# Interface chemistry of a minibinder against nucleoid-associated protein H4K34_03115

The starting design was a helical minibinder of 91 residues, modelled against the N-terminal helix and methionine-rich C-terminal region of the nucleoid-associated protein H4K34_03115 from Croceimicrobium. All structures and binding effects described here were computed and would have to be checked by experiment.

Target sequence: MFGNIKDMMGKLQEAQAQAKDMKDRLEQIEIKESFQGIEIVINGNRKLRDLKIDPALAQDAEELEDKLLLALNKALEKAEALHDAEMKKMASGMMPGLDMFN

Starting binder sequence: SPYAEIEDLIVLAIMNPDYSDYIFKLLEEIIDELDDEERRELFRQAKEVLKDLHKQGLISDEEFEEVEQALEDGDVEGFIEFAKLVVKVFQ

The two are predicted to dock like this:
């Protein structure tokens, strides 16, 4: 394992590069969540990219707040699932017998 | 091979910071199951990697001294300190 230090350092540098590549890929994958007059766009790194609220919802701040929280949590859950699925694929390719992400 | 498994887990921790705490716990479990000869060889190899990181300027003198002492102590916690430093460097 560490007895070939040149190979180990190379693997660590490749891991760093692959992590950057995964982050860059997830940055570009967007999910649109629509819920009761609220539209949210979120990417695979859980960054919100757009938010649109139907003006009709502005007449009841408590209703707007409740619906917005639900929509945001739904969007976050989808973004987390996308990130986890990508990580699970990568982990399975590296350690086929290890199911650490169930 | 327990050495290959340890290497792969460190690589995975670099690639997925959100899971690093879980991965370090798995490392502890694997290291606890090593016999004395395997454990001494693992720590010897970790010291070699640490020296190379230091020679390349990837870690500070303070980081090198702290982790070298932790590895010299020979316990599982010392190896985890080493693994955390490696992950920090390549993250």
């Amino acid at each position: 394992m560490f007895g070939n230090i040149k190979d180990m350092m190379g693997k660590l540098q490749e891991a760093q590069a692959q992590a950057k590549d995964m982050k860059d890929r997830l940055e570009q994958i967007e999910i649109k969540e629509s819920f009761q007059g609220i539209e949210i766009v979120i990417n695979g790194n859980r960054k919100l990219r757009d938010l649109k609220i139907d003006p009709a919802l502005a007449q009841d701040a408590e209703e707007l707040e409740d619906k917005l929280l639900l929509a945001l949590n739904k969007a976050l859950e989808k973004a987390e699932a996308l990130h986890d699925a990508e990580m699970k694929k990568m982990a399975s390719g590296m350690m086929p017998g290890l199911d650490m992400f169930n | 091979s327990p050495y290959a498994e340890i290497e792969d887990l460190i690589v995975l921790a670099i690639m997925n910071p959100d899971y690093s705490d879980y991965i370090f716990k798995l490392l502890e479990e694997i290291i606890d199951e090593l016999d004395d000869e395997e454990r001494r060889e693992l720590f010897r190899q970790a010291k070699e990697v640490l020296k190379d990181l230091h020679k390349q300027g990837l870690i500070s003198d303070e980081e090198f001294e702290e982790v070298e002492q932790a590895l010299e102590d020979g316990d599982v916690e010392g190896f985890i300190e080493f693994a955390k430093l490696v992950v920090k460097v390549f993250q």

The binder's first helix spanned both regions. Its Glu7 formed a salt bridge with target Lys11, while its Leu12 lay against target Ala91, Met94, Met95 and Met100. In the following loop, binder Asp18 paired with target Arg46. The binder's third helix met target Phe2, Ile5 and Met9, and Phe90 in its fifth helix rested on target Met9, Leu12, Gln13 and Gln16.

## The first loop and the neighbouring helices

Lys47→Leu, in the binder's third helix, left predicted affinity essentially unchanged. Neither side chain made a lasting contact with the target, which probably explains why removing the charge mattered little. The starting design remained the reference, the best design so far, from which each mutant was made and against which it was compared.

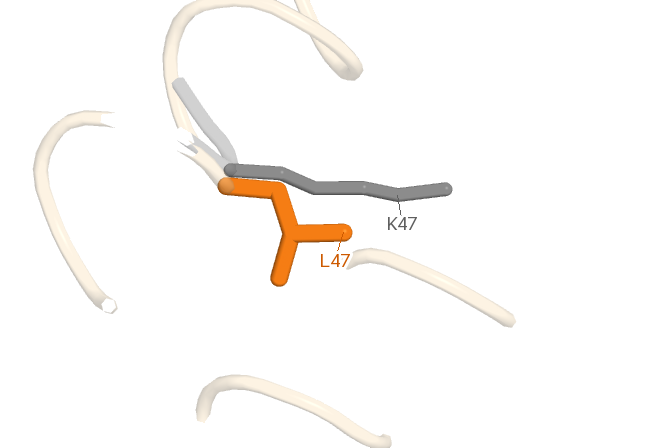
Binder Lys47→Leu is shown with the old side chain gray and the new one orange, and no target residue (blue in other close-ups) is near enough to appear. Dashes in these pictures mark polar contacts in a single prediction; the discussion ignores those that don't recur across predictions.

The Tyr19→Lys mutant ranked higher and became the reference. In the loop after the binder's first helix, tyrosine had hydrogen-bonded to target Asp84 and lain against Met87 and Phe101, whereas lysine kept only the Phe101 contact. These contacts did not explain the improvement.

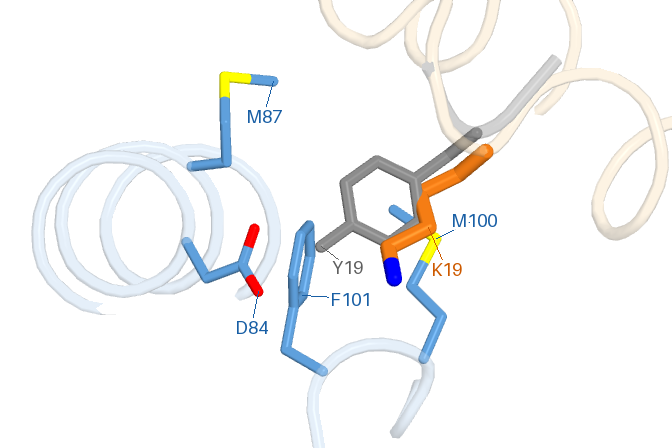
Binder Tyr19→Lys is shown with target Asp84, Met87, Met100 and Phe101.

Glu5→His/Leu53→Glu/Leu58→Met was expected to hurt binding and was dropped. Binder Leu53, in the third helix, had rested on target Met9, while binder Glu5 and Leu58 had only grazed target Met95 and Met9, respectively. The mutant could not be placed reliably, so its contacts were unknown. A carboxylate facing methionine was a plausible liability, but was not tested alone.

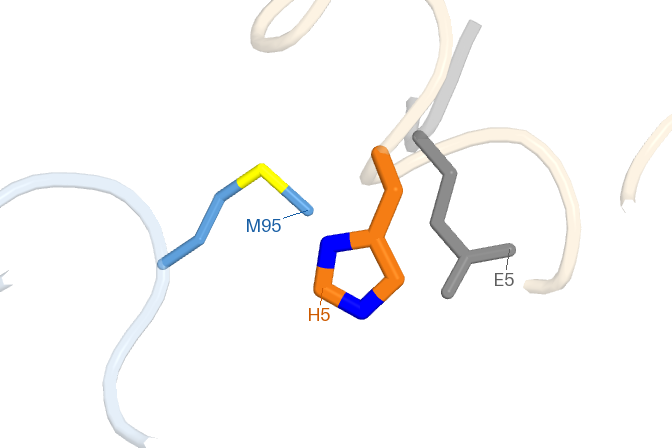
Binder Glu5→His is shown beside target Met95.

Leu26→Met made no appreciable difference to the ranking and was not kept. This second-helix position traded a marginal contact with target Leu98 for an equally faint one with Met100. Although some first-helix contacts shifted, either nonpolar side chain seemed adequate at this edge.

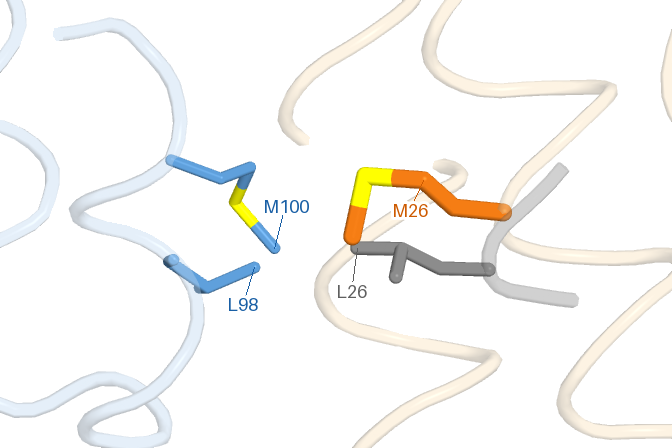
Binder Leu26→Met is shown near target Leu98 and Met100.

Predicted affinity was higher for Asp18→Glu/Tyr22→Lys/Val49→Leu, and all three mutations were carried forward. In the binder's third helix, Val49 had lacked a stable partner, but the longer leucine reached target Phe2, Ile5 and Met9. Binder Glu18 preserved the salt bridge to target Arg46, and binder Lys22, in the second helix, stayed against target Met100. Better coverage of the nonpolar N-terminal patch may have contributed, although this mutant did not separate the three effects.

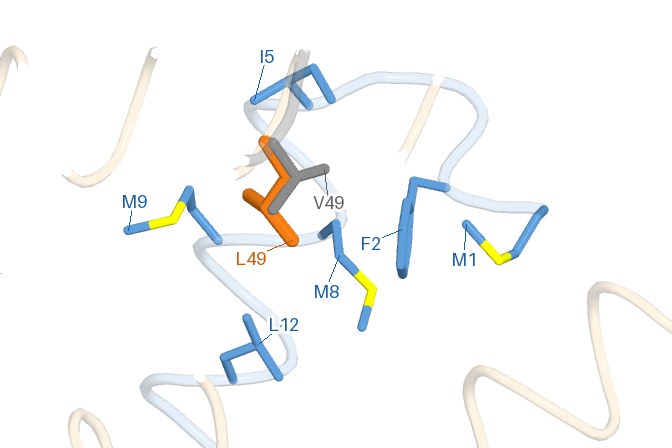
Binder Val49→Leu is shown with target residues including Phe2, Ile5, Met8 and Met9.

Asn16→Leu was expected to help and entered the reference. The binder's loop asparagine had touched target Met87 and Phe101, whereas leucine settled among Met22, Met87, Met90 and Ala91. The two side chains are similar in size, but burying an amide without hydrogen-bond partners is costly. Leucine probably suited this nonpolar surface better, and it contacted the target's N-terminal and C-terminal helices at once.

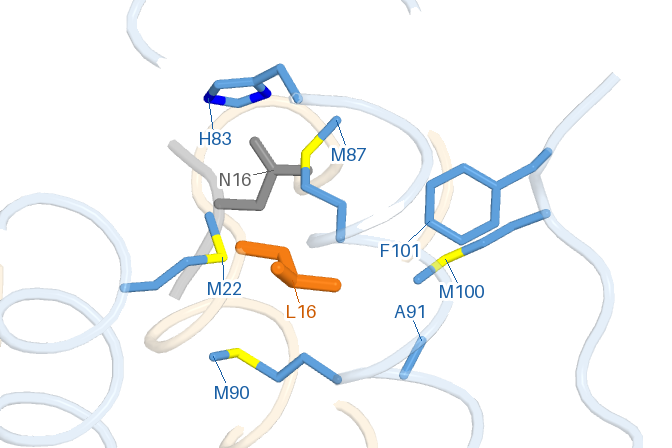
Binder Asn16→Leu is shown with target residues including Met22, Met87, Met90, Ala91 and Phe101.

## The faces against the target's terminal regions

The Leu42→Ala/Glu48→Val/Phe90→Leu mutant ranked far lower and was discarded. Binder Leu90 retained contact with target Leu12 and the backbone hydrogen bond to Gln16, but no longer reached Met9 or Gln13. In the binder's third helix, Ala42 only brushed target Met1, and Val48 made firmer contact with target Ile5. Losing the broad aromatic ring was a likely cause, though the accompanying mutations may have shared in the effect.

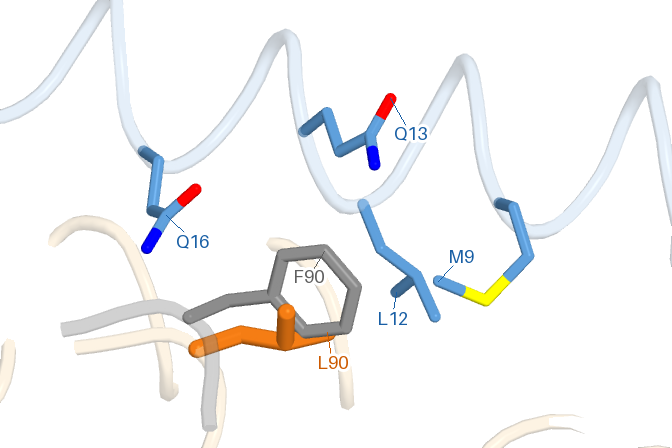
Binder Phe90→Leu is shown against target Met9, Leu12, Gln13 and Gln16.

With Leu9→Ala/Leu16→Arg/Glu48→Arg, predicted affinity was lower, and the reference stood. Binder Arg16 gained a salt bridge to target Asp84 but gave up leucine's contacts with Met22, Met90 and Ala91. The bridge between binder Glu18 and target Arg46 also disappeared. Binder Ala9 scarcely reached target Met95, and binder position 48 stayed peripheral. The new ion pair apparently could not offset the combined losses.

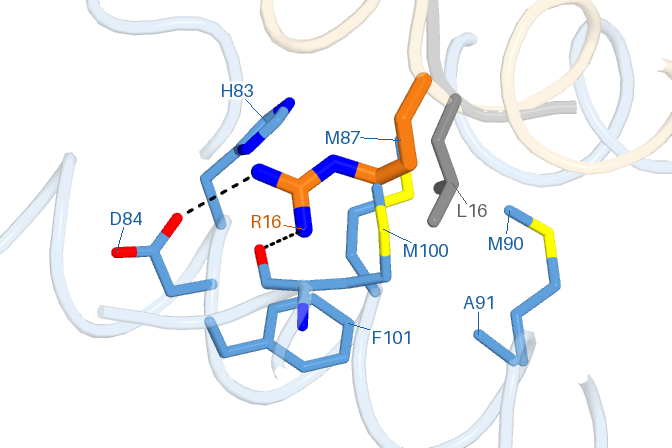
Binder Leu16→Arg is shown with target residues including Asp84, Met87, Met90 and Ala91.

Glu7→Phe/Val11→His/Lys22→Phe was expected to hurt severely and was not retained. Binder Phe7 still lay against target Met1 and Met8 but could not form the salt bridge to Lys11. Binder Phe22 likewise lacked lysine's hydrogen bond to the backbone of target Met100. Binder His11, in the first helix, added contact with target Ala15 and a hydrogen bond to Gln18. These gains may have been outweighed by the lost polar interactions or the added bulk.

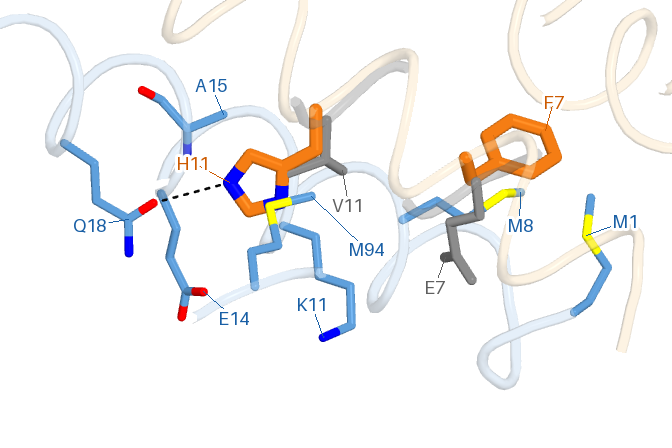
Binder Val11→His and Glu7→Phe are shown with target residues including Met8, Lys11, Gln18 and Met94.

Asp8→Lys/Leu9→Phe/Leu12→Gly, all in the binder's first helix, ranked lower and was set aside. Binder Leu12 had filled the space beside target Ala91, Met94 and Met100, whereas glycine made only a glancing contact with Met95. Binder Lys8 lost contact with target Met94, and binder Phe9 met target Leu98 instead of Met95. Glycine removes packing surface and tends to destabilize helices, so it was a reasonable suspect, though not an isolated one.

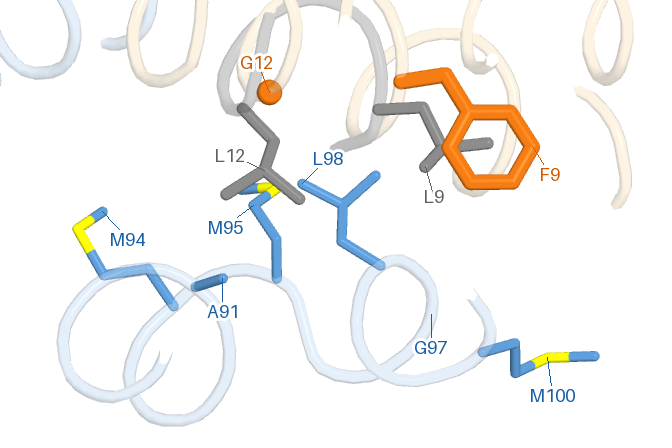
Binder Leu12→Gly and Leu9→Phe are shown with target residues including Ala91, Met94, Met95, Leu98 and Met100.

For Met15→Ala/Gln45→Met/Gln56→Arg, predicted affinity was higher, making this mutant the reference. In the first helix, binder Met15 had contacted target Ala15, Gln18 and Met90, and the smaller alanine sat against target Ala15 and Met94. In the third helix, binder Met45 gave up hydrogen bonds to the backbone of target Phe2 and Gly3 but stayed against Phe2. Binder Arg56 lay along target Met9, which glutamine had hardly reached. Less crowding at the first site and better nonpolar packing at the others were both possible explanations.

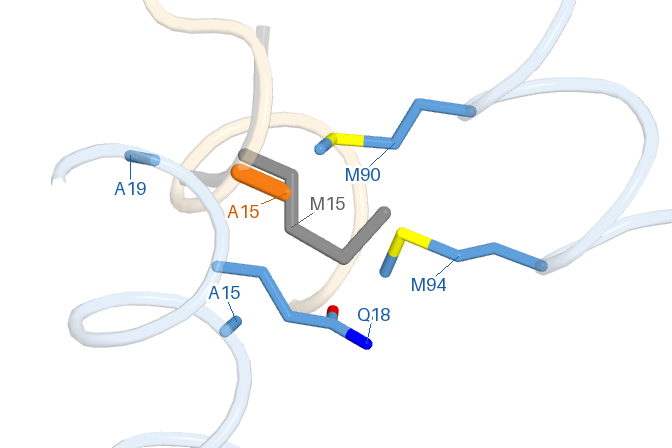
Binder Met15→Ala is shown with target Ala15, Gln18, Ala19, Met90 and Met94.

The Glu7→Leu/Leu26→Met/Glu29→Lys mutant had lower predicted affinity and was dropped. Binder Leu7 touched target Met8 and Lys11, but lacked glutamate's salt bridge to Lys11 and hydrogen bond to the Met1 backbone. In the binder's second helix, Met26 met target Leu98, while position 29 stayed clear of the target. Because Leu26→Met alone had been neutral in an earlier reference, losing Glu7 was the likeliest cause.

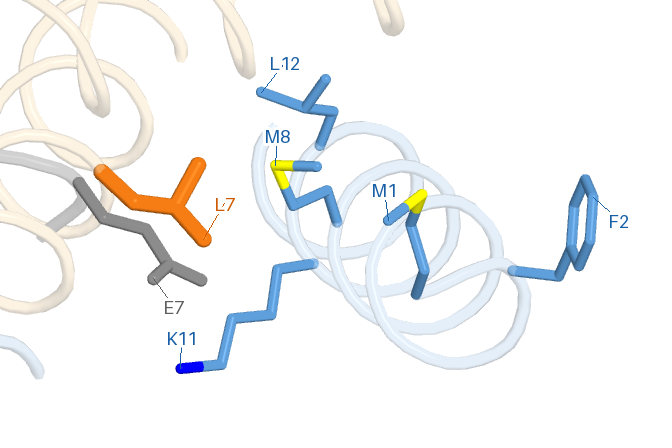
Binder Glu7→Leu is shown with target Met1, Phe2, Met8, Lys11 and Leu12.

Tyr3→Thr/Ile14→Gln/Gln91→Arg ranked far below the reference and was discarded. In the first helix, binder Thr3 lost tyrosine's contact with target Met1, and binder Gln14 kept target Leu12 and Gln16 but lost target Ala15. At the binder's C-terminus, the backbone hydrogen bond from position 91 to target Gln16 disappeared. Putting a polar amide in place of a well-packed isoleucine may have been costly, but its share could not be separated.

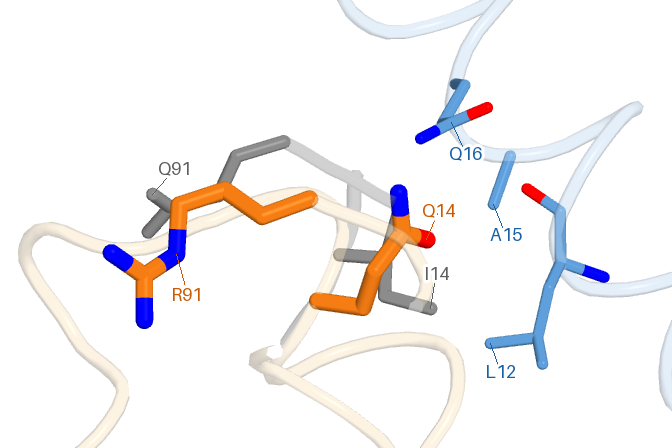
Binder Ile14→Gln and Gln91→Arg are shown with target Leu12, Ala15 and Gln16.

Binder Ala15→Asp gave a much lower predicted affinity, so alanine stayed. Aspartate kept the contacts with target Ala15 and Met94 and added Met90, yet none of these side chains could compensate its charge. Stripping water from a carboxylate in such nonpolar surroundings probably explained the penalty, which the extra contact did not offset.

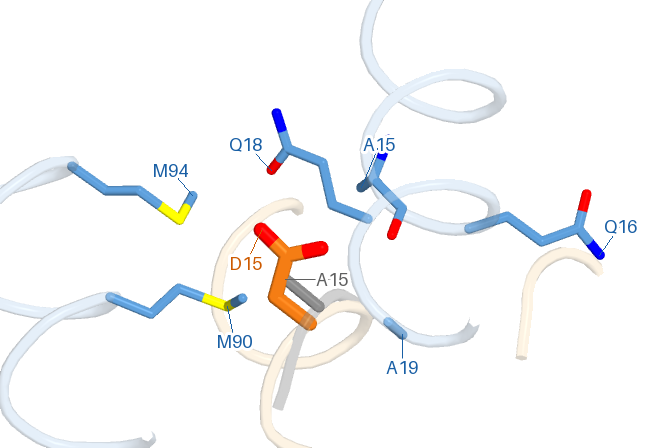
Binder Ala15→Asp is shown with target residues including Ala15, Ala19, Met90 and Met94.

## The loop rim and outer positions

The reversion Lys19→Tyr ranked level with the reference, and lysine was kept. Both binder side chains contacted target Met87 and Phe101, and lysine also reached Met100. Lysine's earlier advantage therefore seemed to depend on its surroundings, which now included the mutations at binder positions 16, 18 and 22.

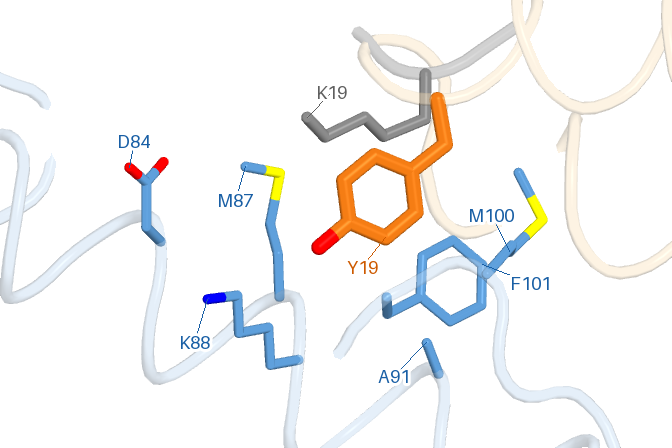
Binder Lys19→Tyr is shown with target residues including Asp84, Met87, Met100 and Phe101.

Asp35→Ser/Ala46→Ser/Ile80→Met was expected neither to help nor to hurt, and was not adopted. These binder positions, in a loop and the third and fifth helices, had no persistent contact with the target before or after. The backbone hydrogen bond between binder Gln91 and target Gln16 was lost without evident cost.

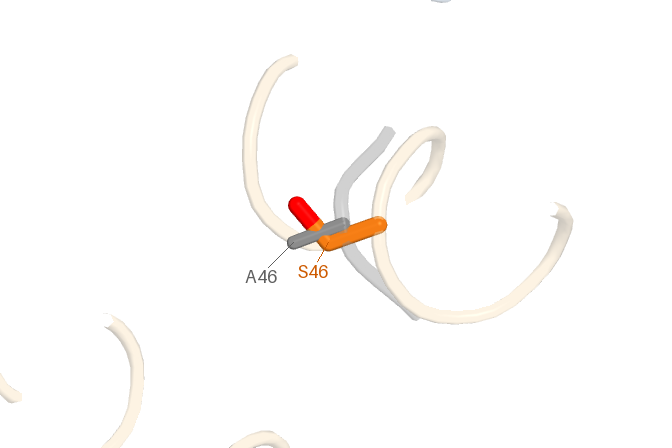
Binder Ala46→Ser is shown with no target residue close enough to be drawn.

Predicted affinity was lower after the reversion Glu18→Asp, so glutamate remained in the binder's loop. Both acids formed a salt bridge with target Arg46, and that contact alone did not explain the difference. Glutamate's extra methylene may have allowed the pairing with less strain on the loop, where binder Lys19 lost target Met100 in the mutant. This result suggested that Asp18→Glu had contributed to the earlier combined gain.

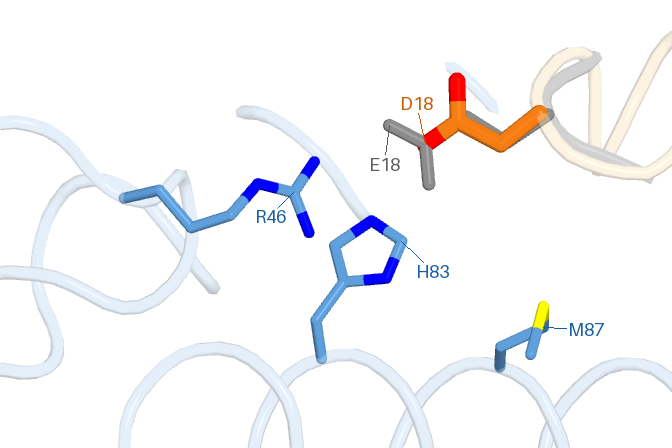
Binder Glu18→Asp is shown with target Arg46, His83 and Met87.

Asp52→Phe left the ranking about the same and was not carried forward. In the binder's third helix, the ring kept aspartate's contact with target Ile5 and added Met9, while binder Arg56 lost its own contact with that methionine. One contact may simply have replaced another.

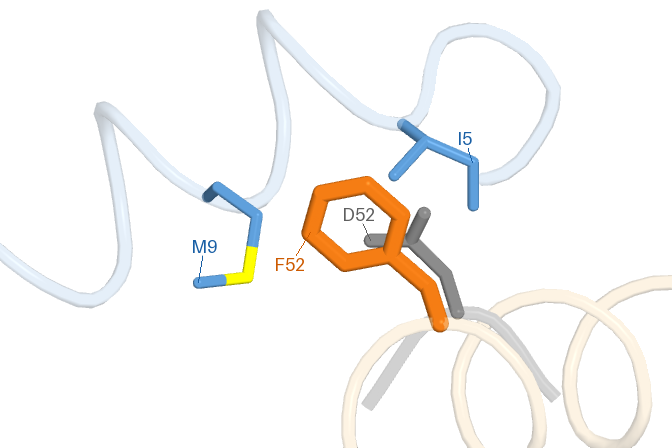
Binder Asp52→Phe is shown beside target Ile5 and Met9.

## The interface as a whole

The best design was the reference established by Met15→Ala/Gln45→Met/Gln56→Arg, which also carried Asn16→Leu/Asp18→Glu/Tyr19→Lys/Tyr22→Lys/Val49→Leu. It ranked far higher than the starting design, and its interface was predicted with confidence.

Final binder sequence: SPYAEIEDLIVLAIALPEKSDKIFKLLEEIIDELDDEERRELFRMAKELLKDLHKRGLISDEEFEEVEQALEDGDVEGFIEFAKLVVKVFQ

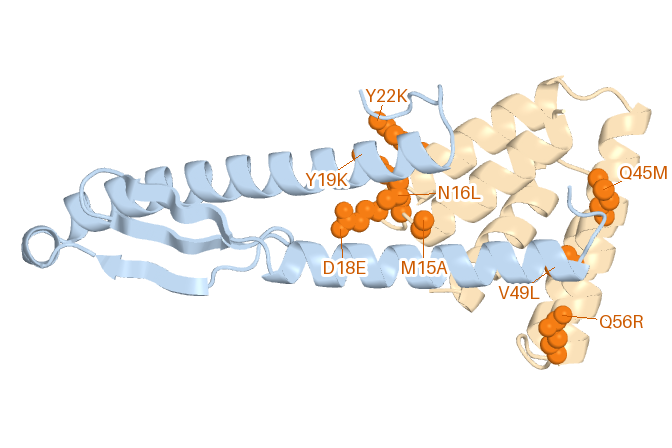
The final complex is shown with the target pale blue, the binder pale orange and the side chains that differ from the start as orange spheres.

The predictions favored a largely nonpolar binder face against this methionine-rich target. The clearest evidence came from single mutations, which supported leucine at binder position 16, among target Met22, Met87, Met90 and Ala91, and an uncharged residue such as alanine at binder position 15. Combined mutants suggested, less directly, keeping binder Leu12 against the target's C-terminal methionines, binder Ile14 and Phe90 along its N-terminal helix, and binder Met45 and Leu49 over target Phe2.

Charge was favored where it had a partner. Glutamate was preferred to aspartate at binder position 18, opposite target Arg46, and both mutants that removed binder Glu7, opposite target Lys11, ranked lower. Binder position 19 ultimately accepted lysine or tyrosine, and the nonpolar substitutions at binder positions 26, 47 and 52 offered no predicted gain. The predictions argued most directly against an acid at binder position 15, and more tentatively against shrinking binder residues 12 and 90 or placing polar side chains at binder positions 14, 16 and 53.